Mutations in an antibody Fv modelled against inorganic pyrophosphatase

The Fv covered a surface of inorganic pyrophosphatase made mostly of loops, where aromatic and methionine side chains lay among charged ones. The structures were computed, so every effect on binding is a prediction rather than a measurement.

Target: MEEREAFWKAIEKLVRASNIVIDRPKGTAHPRFPDFIYKIDYGYLENTSSMDQGGIDVWVGTDSRKQIDAIMCIVDLMKRDSEIKILIGCTEEEKEIVCQTHNETEYMKGILIRR

Starting design: VH: DVQLQESGPSLVKPSQTLSLTCSVTGDSITKNGWSWIRKFPGNRLEYMGYVVNPENISYNPSLKSRISITRDTSKNQYYLDLNSVTTEDTATYYCANGFLEYWGQGTLVTVSA VL: DIVLTQSPATLSVTPGNSVSLSCRASQSVNNLLHWYQQKSHESPRLLIKAASERFSGIPSRFSGSGSGTDFTLSINSVETEDFGMYFCQQQDTGNATFGGGTKLEIK

In silico complex, binder last:
Amino acid sequence: MEEREAFWKAIEKLVRASNIVIDRPKGTAHPRFPDFIYKIDYGYLENTSSMDQGGIDVWVGTDSRKQIDAIMCIVDLMKRDSEIKILIGCTEEEKEIVCQTHNETEYMKGILIRR
Amino acid sequence: DVQLQESGPSLVKPSQTLSLTCSVTGDSITKNGWSWIRKFPGNRLEYMGYVVNPENISYNPSLKSRISITRDTSKNQYYLDLNSVTTEDTATYYCANGFLEYWGQGTLVTVSA
Amino acid sequence: DIVLTQSPATLSVTPGNSVSLSCRASQSVNNLLHWYQQKSHESPRLLIKAASERFSGIPSRFSGSGSGTDFTLSINSVETEDFGMYFCQQQDTGNATFGGGTKLEIK
């Protein structure tokens, strides 16, 4: 549908107009959760906002094209909110990992939406 | 059945860090979210915060500068650290699951010089 | 912060009689109001979730009602094991809070 393509073009505009900050590099442990190793670069879009007042979160994969072709739509039952996270340059294997990360418990569920 | 048990010091001096452990048995802590609650003298309950994983944590705003809730999946434990305690932090501390359906037995922590 | 006001602070009752406990929120919490019992030397026990849903294993003499700002926990035919403290708790985004409690004691 033309509306779907317009949505994806808007996501692209948002990302390309933003500085991406990677604050959880792939292969590193979270400082306070040493058993939680980030399998994919994780960060946020600087100067954007989400429900938790931080920037819009992004997962940045290993595909050199850095294509913007997927998002996670997430419902958080503890915070009683929802958000999106944008996948940038994620391979199909990396998309699966992201999806699993956001579906491990009853307190958070998400769906991966592909372009 | 999931069971929770708090452990840690019963006496902490002012300005120190209060550190408590919740040991979980009967299931993996990665399948749930985990909360800390405290009860002050006089029967006032205060929700302190929860942890699911580093991407899903929330703290009571009144404690946000002093509180840290973490976990260790290899030990099936989660933790409370409360920095810079005062006598006003004297309370019974409880661990519970995220929706507060199952609670530990509680541990009294006294903050006194 | 959402303040929950419970009344009365103390309620004396003869076993076999019925009682109602009140919890009033300073602003609407929809139906996200939960009830807990805490007996002496015990941990809190969830009784009612989401205003009216009895938690698993809770006797049918316990019931909850209300929405928005005014909530009631009812205990039909109070039994001796029911004496203790009762707390309401709201689950709004960002800062859950508890009421001050109602002590249910034997008359």
């Amino acid at each position: 549908m033309e509306e779907r393509e317009a949505f994806w073009k808007a996501i692209e505009k948002l990302v390309r107009a933003s500085n991406i900050v990677i604050d959880r590099p792939k292969g590193t442990a979270h400082p306070r959760f040493p058993d939680f190793i980030y399998k994919i670069d994780y960060g946020y879009l600087e100067n954007t906002s989400s429900m938790d007042q931080g920037g819009i979160d992004v997962w940045v994969g290993t595909d050199s094209r850095k294509q913007i072709d997927a998002i996670m739509c997430i419902v958080d039952l503890m915070k009683r909110d929802s958000e999106i996270k944008i996948l940038i340059g994620c391979t199909e294997e990396e998309k699966e990992i992201v999806c699993q990360t956001h579906n491990e418990t009853e307190y958070m569920k998400g769906i991966l939406i592909r372009r | 059945d999931v069971q929770l048990q708090e452990s840690g010091p019963s006496l902490v001096k002012p300005s120190q860090t209060l550190s408590l452990t919740c040991s979980v048995t009967g299931d993996s802590i990665t399948k749930n979210g985990w909360s800390w609650i405290r009860k002050f003298p006089g029967n006032r309950l205060e929700y302190m915060g929860y942890v699911v994983n580093p991407e899903n944590i929330s703290y009571n705003p009144s404690l946000k500068s002093r509180i840290s809730i973490t976990r260790d999946t290899s030990k099936n434990q989660y933790y409370l650290d409360l920095n810079s305690v005062t006598t006003e932090d004297t309370a019974t501390y409880y661990c519970a699951n995220g929706f507060l359906e199952y609670w530990g037995q509680g541990t009294l922590v006294t903050v006194s010089a | 912060d959402i303040v929950l006001t419970q009344s009365p602070a103390t309620l004396s009752v003869t076993p076999g009689n019925s009682v109602s406990l009140s919890c009033r929120a300073s602003q609407s919490v929809n139906n996200l109001l939960h009830w807990y019992q805490q007996k002496s030397h015990e941990s809190p026990r969830l009784l009612i979730k989401a205003a009216s849903e009895r938690f698993s294993g809770i006797p049918s003499r316990f019931s909850g009602s209300g929405s928005g700002t005014d909530f009631t926990l009812s205990i039909n035919s109070v039994e001796t094991e029911d004496f203790g403290m009762y707390f309401c708790q709201q689950q709004d985004t960002g800062n859950a809070t508890f009421g001050g409690g109602t002590k249910l004691e034997i008359k």

Numbering is sequential along each chain. Antibody residues are marked heavy-chain or light-chain, and unmarked residues belong to the target.

1. In the model, heavy-chain T30R, P54L and N56S appeared to improve binding over the starting design, and were carried forward. In CDR-H1, heavy-chain Arg30 formed a salt bridge with Glu104, which the shorter, neutral threonine had only grazed. In CDR-H2, heavy-chain Leu54 traded packing against His30 and Phe33 for Thr101 and His102, and its backbone hydrogen-bonded to His30. Heavy-chain Ser56 preserved a hydrogen bond to Asp76. The individual contributions were not separated.

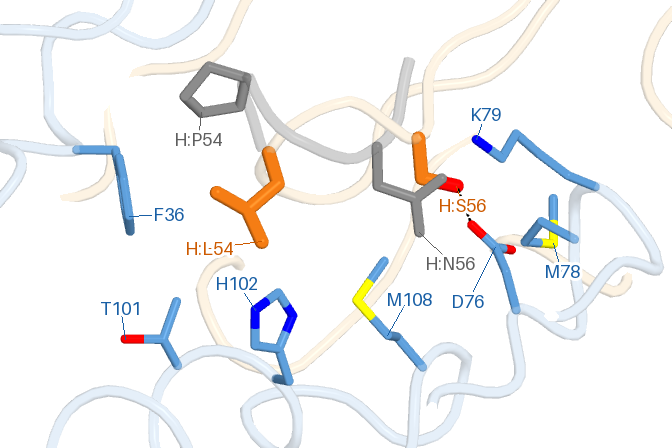
Heavy-chain P54L and N56S are shown with Phe36, Asp76, Thr101 and His102, with old side chains gray, new ones orange and target residues blue. In every panel, a dashed line is a polar contact in that particular model; the text follows the consensus of the predictions, so the two can differ.

2. Heavy-chain N53K and I57T placed the Fv far below the best design so far in predicted binding. Heavy-chain Asn53 had hydrogen-bonded to Glu104, and heavy-chain Ile57 had rested against Arg32 and Phe33. The variant could not be positioned reliably, leaving the cause unknown.

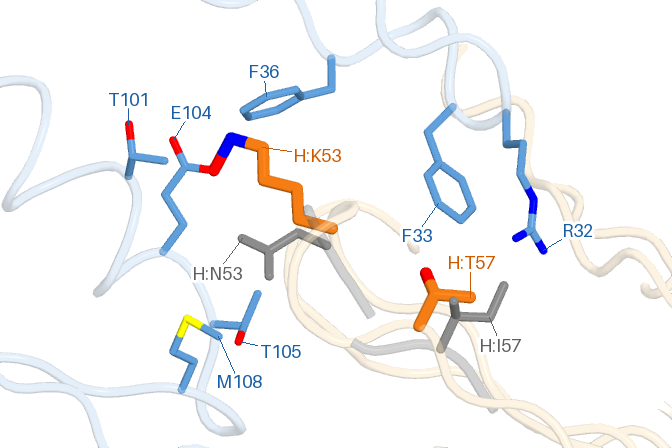
Heavy-chain N53K and I57T are shown with Arg32, Phe33 and Glu104.

3. With heavy-chain G33L, N53L and S56I, the predicted hold on the target became much looser. The mutations added bulk near Tyr107 and removed the polar side chains bonded to Glu104 and Asp76. Crowding or unpaired acids were plausible causes, but no dependable complex emerged to show either.

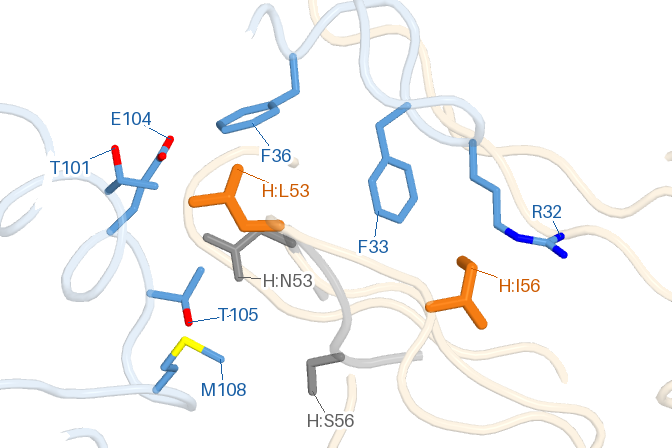
Heavy-chain N53L and S56I are shown with Phe33, Glu104 and Met108.

4. Heavy-chain Y50F and N97S appeared to leave the modelled Fv worse at binding. Heavy-chain Phe50 still lay against Met78 and also touched Lys79, while position 97 in CDR-H3 lost a faint contact with Tyr107. The bond from heavy-chain Asn53 to Glu104 disappeared, but these small shifts offered no clear explanation.

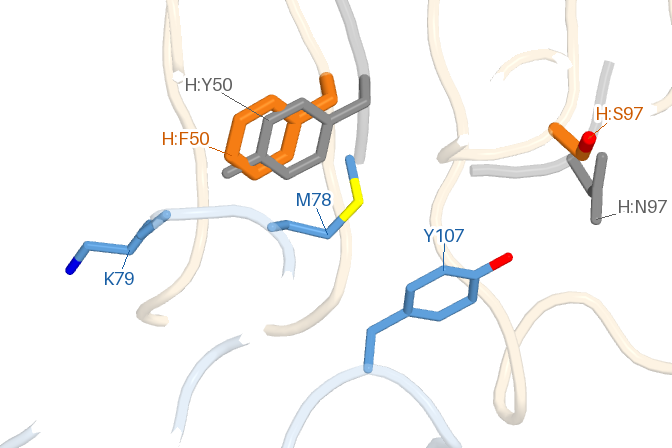
Heavy-chain Y50F and N97S are shown with Met78, Lys79 and Tyr107.

5. Predictions for heavy-chain N53E and L54Y fell below the best design so far. Heavy-chain Glu53 lay against Met108 instead of bonding to Glu104, possibly because the two acids repelled. Heavy-chain Tyr54 met His30, Phe33, Phe36 and Tyr38, but gave up Thr101, His102 and the backbone bond to His30.

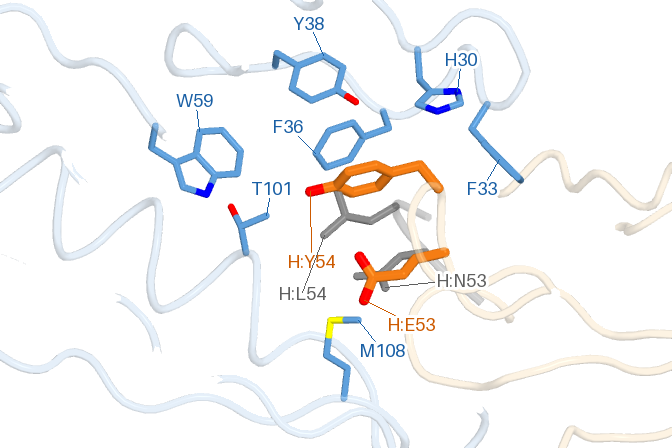
Heavy-chain L54Y and N53E are shown with His30, Phe33, Phe36, Tyr38 and Met108.

6. After heavy-chain Y50R and L54W, the computed hold was about the same, and neither was kept. Heavy-chain Arg50 added a hydrogen bond to the Met78 backbone. Heavy-chain Trp54 retained the leucine's contacts and spread across Phe33, Tyr38, Tyr42 and Trp59. Lost contacts elsewhere, from heavy-chain Asn53 to Glu104 and heavy-chain Ile57 to Arg32, may have offset this.

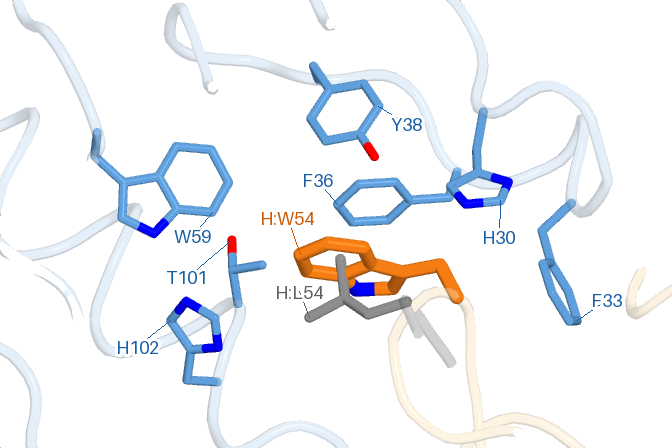
Heavy-chain L54W is shown with His30, Phe36, Tyr38 and Trp59.

7. In the model, heavy-chain R30S and N53H weakened binding. Heavy-chain His53 turned from Glu104 to the Thr101 backbone and Met108, while heavy-chain Ser30 could not replace the salt bridge. Leaving Glu104 without either partner probably contributed.

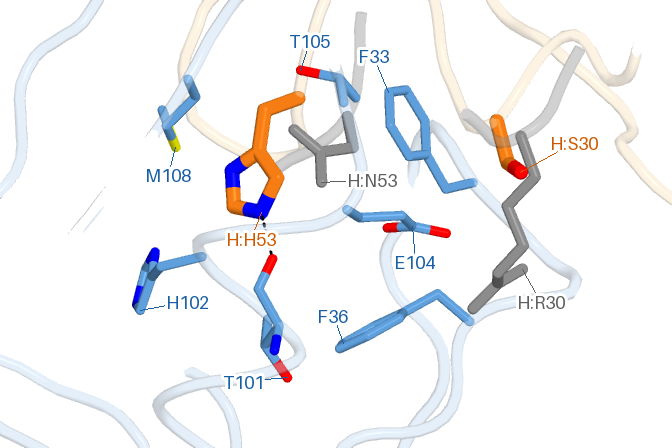
Heavy-chain N53H and R30S are shown with Thr101, Glu104 and Met108.

8. Heavy-chain V51L, I57E and N97D ranked below the best design so far in predicted binding. Heavy-chain Leu51 stayed against Phe33, and heavy-chain Asp97 gained a hydrogen bond to Tyr107. Heavy-chain Glu57 formed a salt bridge with Arg32 but left Phe33. The new polar bonds may not have repaid the lost packing and the cost of drawing acids out of water.

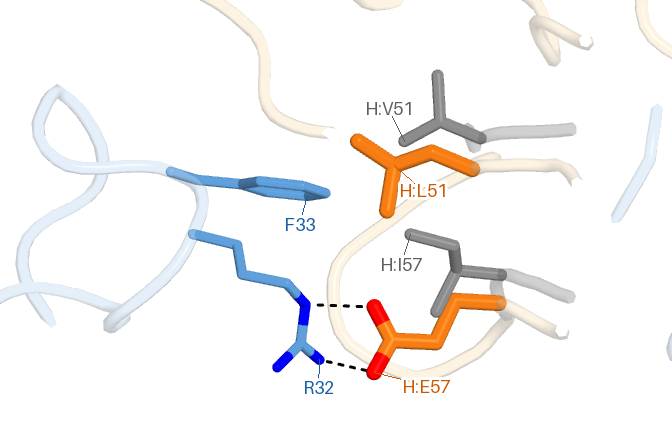
Heavy-chain I57E and V51L are shown with Arg32 and Phe33.

9. Heavy-chain N32A and F99K loosened the predicted hold. Heavy-chain position 32 made only marginal contacts before and after. In CDR-H3, heavy-chain Phe99 had packed against Met78 and Tyr107, whereas the lysine merely brushed Tyr107, suggesting that a flexible cation suited this hydrophobic patch poorly.

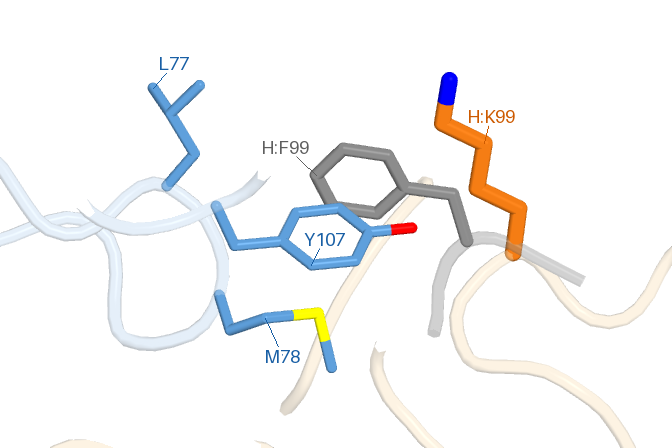
Heavy-chain F99K is shown with Leu77, Met78 and Tyr107.

10. Heavy-chain R30S and I57V appeared to make the modelled Fv a poorer binder. Heavy-chain Val57 kept Phe33 but no longer reached Arg32. As in round 7, Glu104 lost both its salt bridge and its hydrogen bond, supporting a role for the arginine without isolating it.

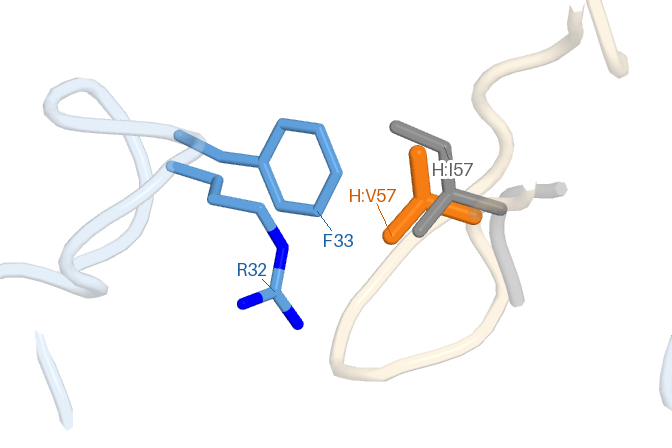
Heavy-chain I57V is shown with Arg32 and Phe33.

11. Heavy-chain L54F and light-chain D92V rose above the best design so far in predicted binding, and both were retained. Heavy-chain Phe54 kept the leucine's contacts and added Tyr38, Tyr42 and Trp59, plausibly filling this aromatic pocket better. In CDR-L3, light-chain Val92 bonded to Arg80 through its backbone, where aspartate had made no lasting contact. Heavy-chain Asn53 moved from Glu104 to Met108, so its hydrogen bond seemed dispensable.

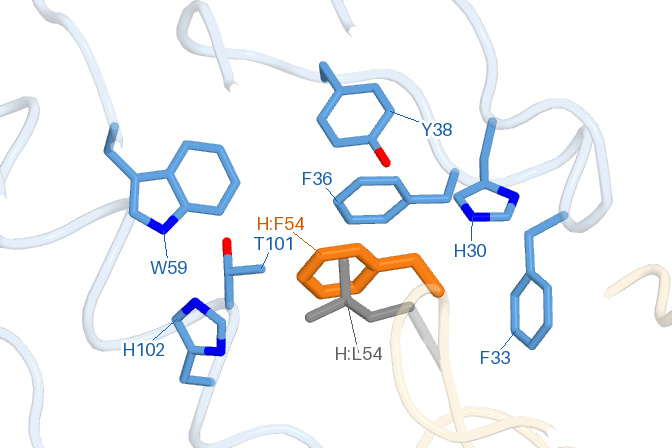
Heavy-chain L54F is shown with His30, Phe36, Tyr38 and Trp59.

12. With heavy-chain K31G and light-chain Q91F and V92E, the expected hold was looser. Heavy-chain position 31 lost its backbone bond to Glu106, perhaps because glycine made the loop more flexible. Light-chain Phe91 found no steady partner, and light-chain Glu92 lost the backbone bond to Arg80 without forming a salt bridge.

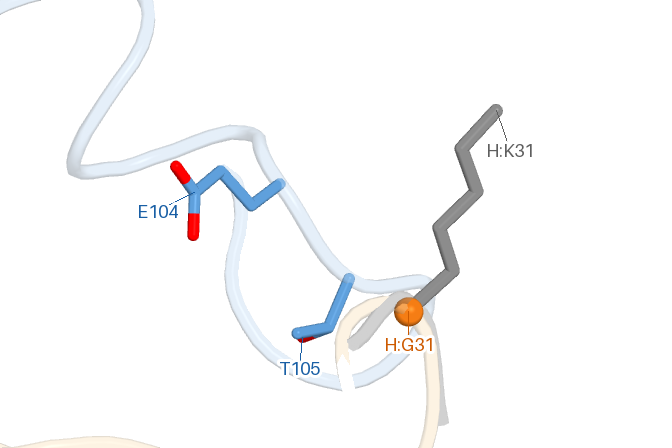
Heavy-chain K31G is shown with Glu104 and Thr105.

13. Heavy-chain N53S and E101D with light-chain G94E left modelled binding essentially unchanged, and were not retained. Heavy-chain Ser53 largely withdrew from Met108, heavy-chain position 101 remained without a steady contact, and light-chain Glu94 touched Lys79. These effects were presumably small or offsetting.

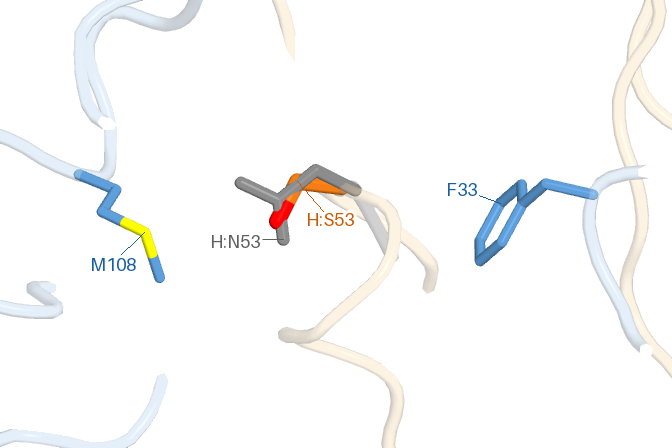
Heavy-chain N53S is shown with Phe33 and Met108.

14. Heavy-chain F54P and E55W lifted predicted binding far above the best design so far, and were carried forward. Heavy-chain Glu55 had bridged to Lys85 but sat near the like charges of Asp57 and Glu83. Tryptophan removed that conflict, kept hydrogen bonds to Tyr42 and, through its backbone, Lys79, and packed against Phe36, Tyr42, Trp59, Thr101, His102 and Met108. It thus took over much of the pocket from heavy-chain position 54, where the restored proline lay against His30, Phe33 and Phe36. The two probably worked together, with proline making room for the indole.

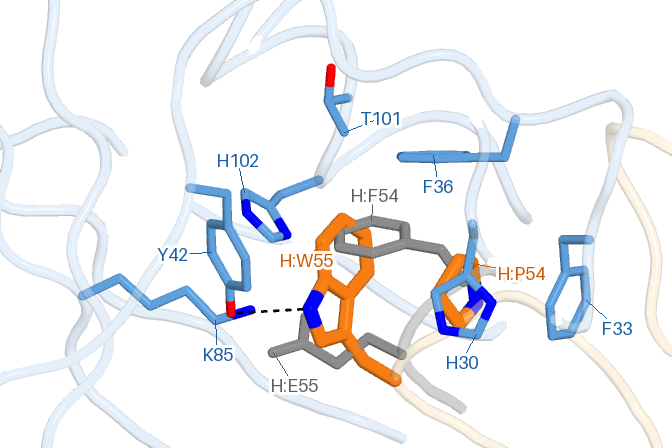
Heavy-chain E55W and F54P are shown with Phe33, Phe36, Tyr42, Lys85 and His102.

15. Heavy-chain Y50L and G98W greatly loosened the predicted hold. Heavy-chain Leu50 still touched Met78, and heavy-chain Trp98 reached Leu77, Met78 and Tyr107, which the glycine had at most grazed. However, heavy-chain Phe99 lost Met78, heavy-chain Val52 lost Thr105, and heavy-chain Lys31 lost its bond to Glu106. The added bulk may have displaced existing contacts.

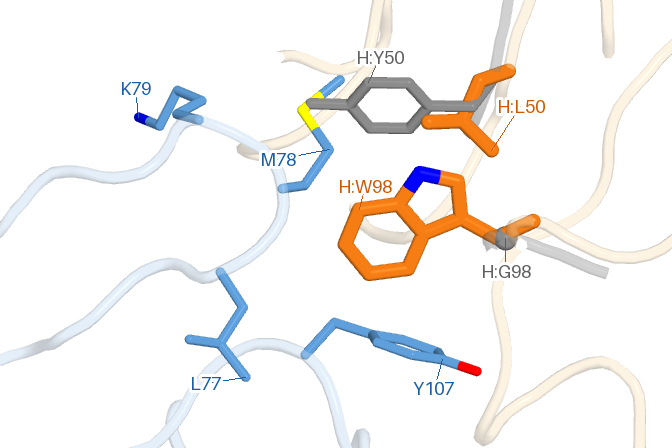
Heavy-chain G98W and Y50L are shown with Leu77, Met78 and Tyr107.

16. In the model, heavy-chain V51E and S56R left the Fv much worse at binding. Heavy-chain Glu51 put a charge against the nonpolar Phe33, while heavy-chain Arg56 abandoned Asp76 and lay against the similarly charged Lys79. Heavy-chain Trp55 also lost Phe36 and its bond to Tyr42, suggesting that the loop had been unseated.

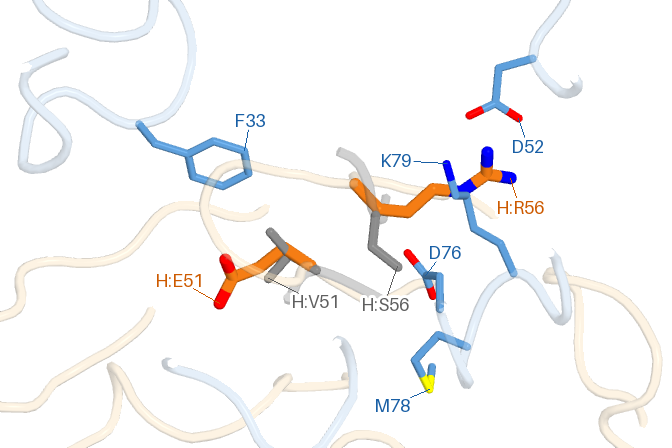
Heavy-chain S56R and V51E are shown with Phe33, Asp76 and Lys79.

The best design overall came from round 14. It carried heavy-chain T30R, E55W and N56S and light-chain D92V, and was predicted to bind far better than the start, with a confidently modelled interface.

Final design: VH: DVQLQESGPSLVKPSQTLSLTCSVTGDSIRKNGWSWIRKFPGNRLEYMGYVVNPWSISYNPSLKSRISITRDTSKNQYYLDLNSVTTEDTATYYCANGFLEYWGQGTLVTVSA VL: DIVLTQSPATLSVTPGNSVSLSCRASQSVNNLLHWYQQKSHESPRLLIKAASERFSGIPSRFSGSGSGTDFTLSINSVETEDFGMYFCQQQVTGNATFGGGTKLEIK

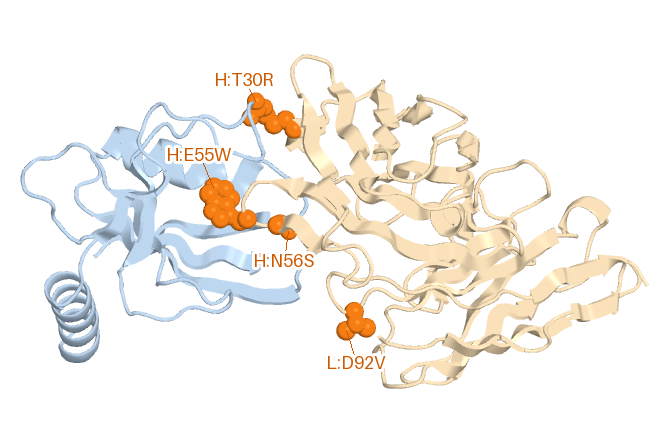
The whole final complex is shown with the target pale blue, the binder pale orange and side chains that differ from the start as orange spheres.

The predictions favored an interface centered on heavy-chain CDR-H2, with tryptophan at 55 in the pocket around Phe36, Tyr42 and Trp59, proline at 54, nonpolar residues at 51 and 57 against Phe33, and a small hydrogen-bonding residue at 56 for Asp76. Around this core they favored heavy-chain Arg30 opposite Glu104, heavy-chain Tyr50 and Phe99 against Met78, and backbone bonds from heavy-chain Lys31 to Glu106 and light-chain Val92 to Arg80. They disfavored charges against hydrophobic patches or near like charges, and bulk at heavy-chain positions 33, 56 and 98. Because mutations were always tested in groups, each of these preferences remains an inference.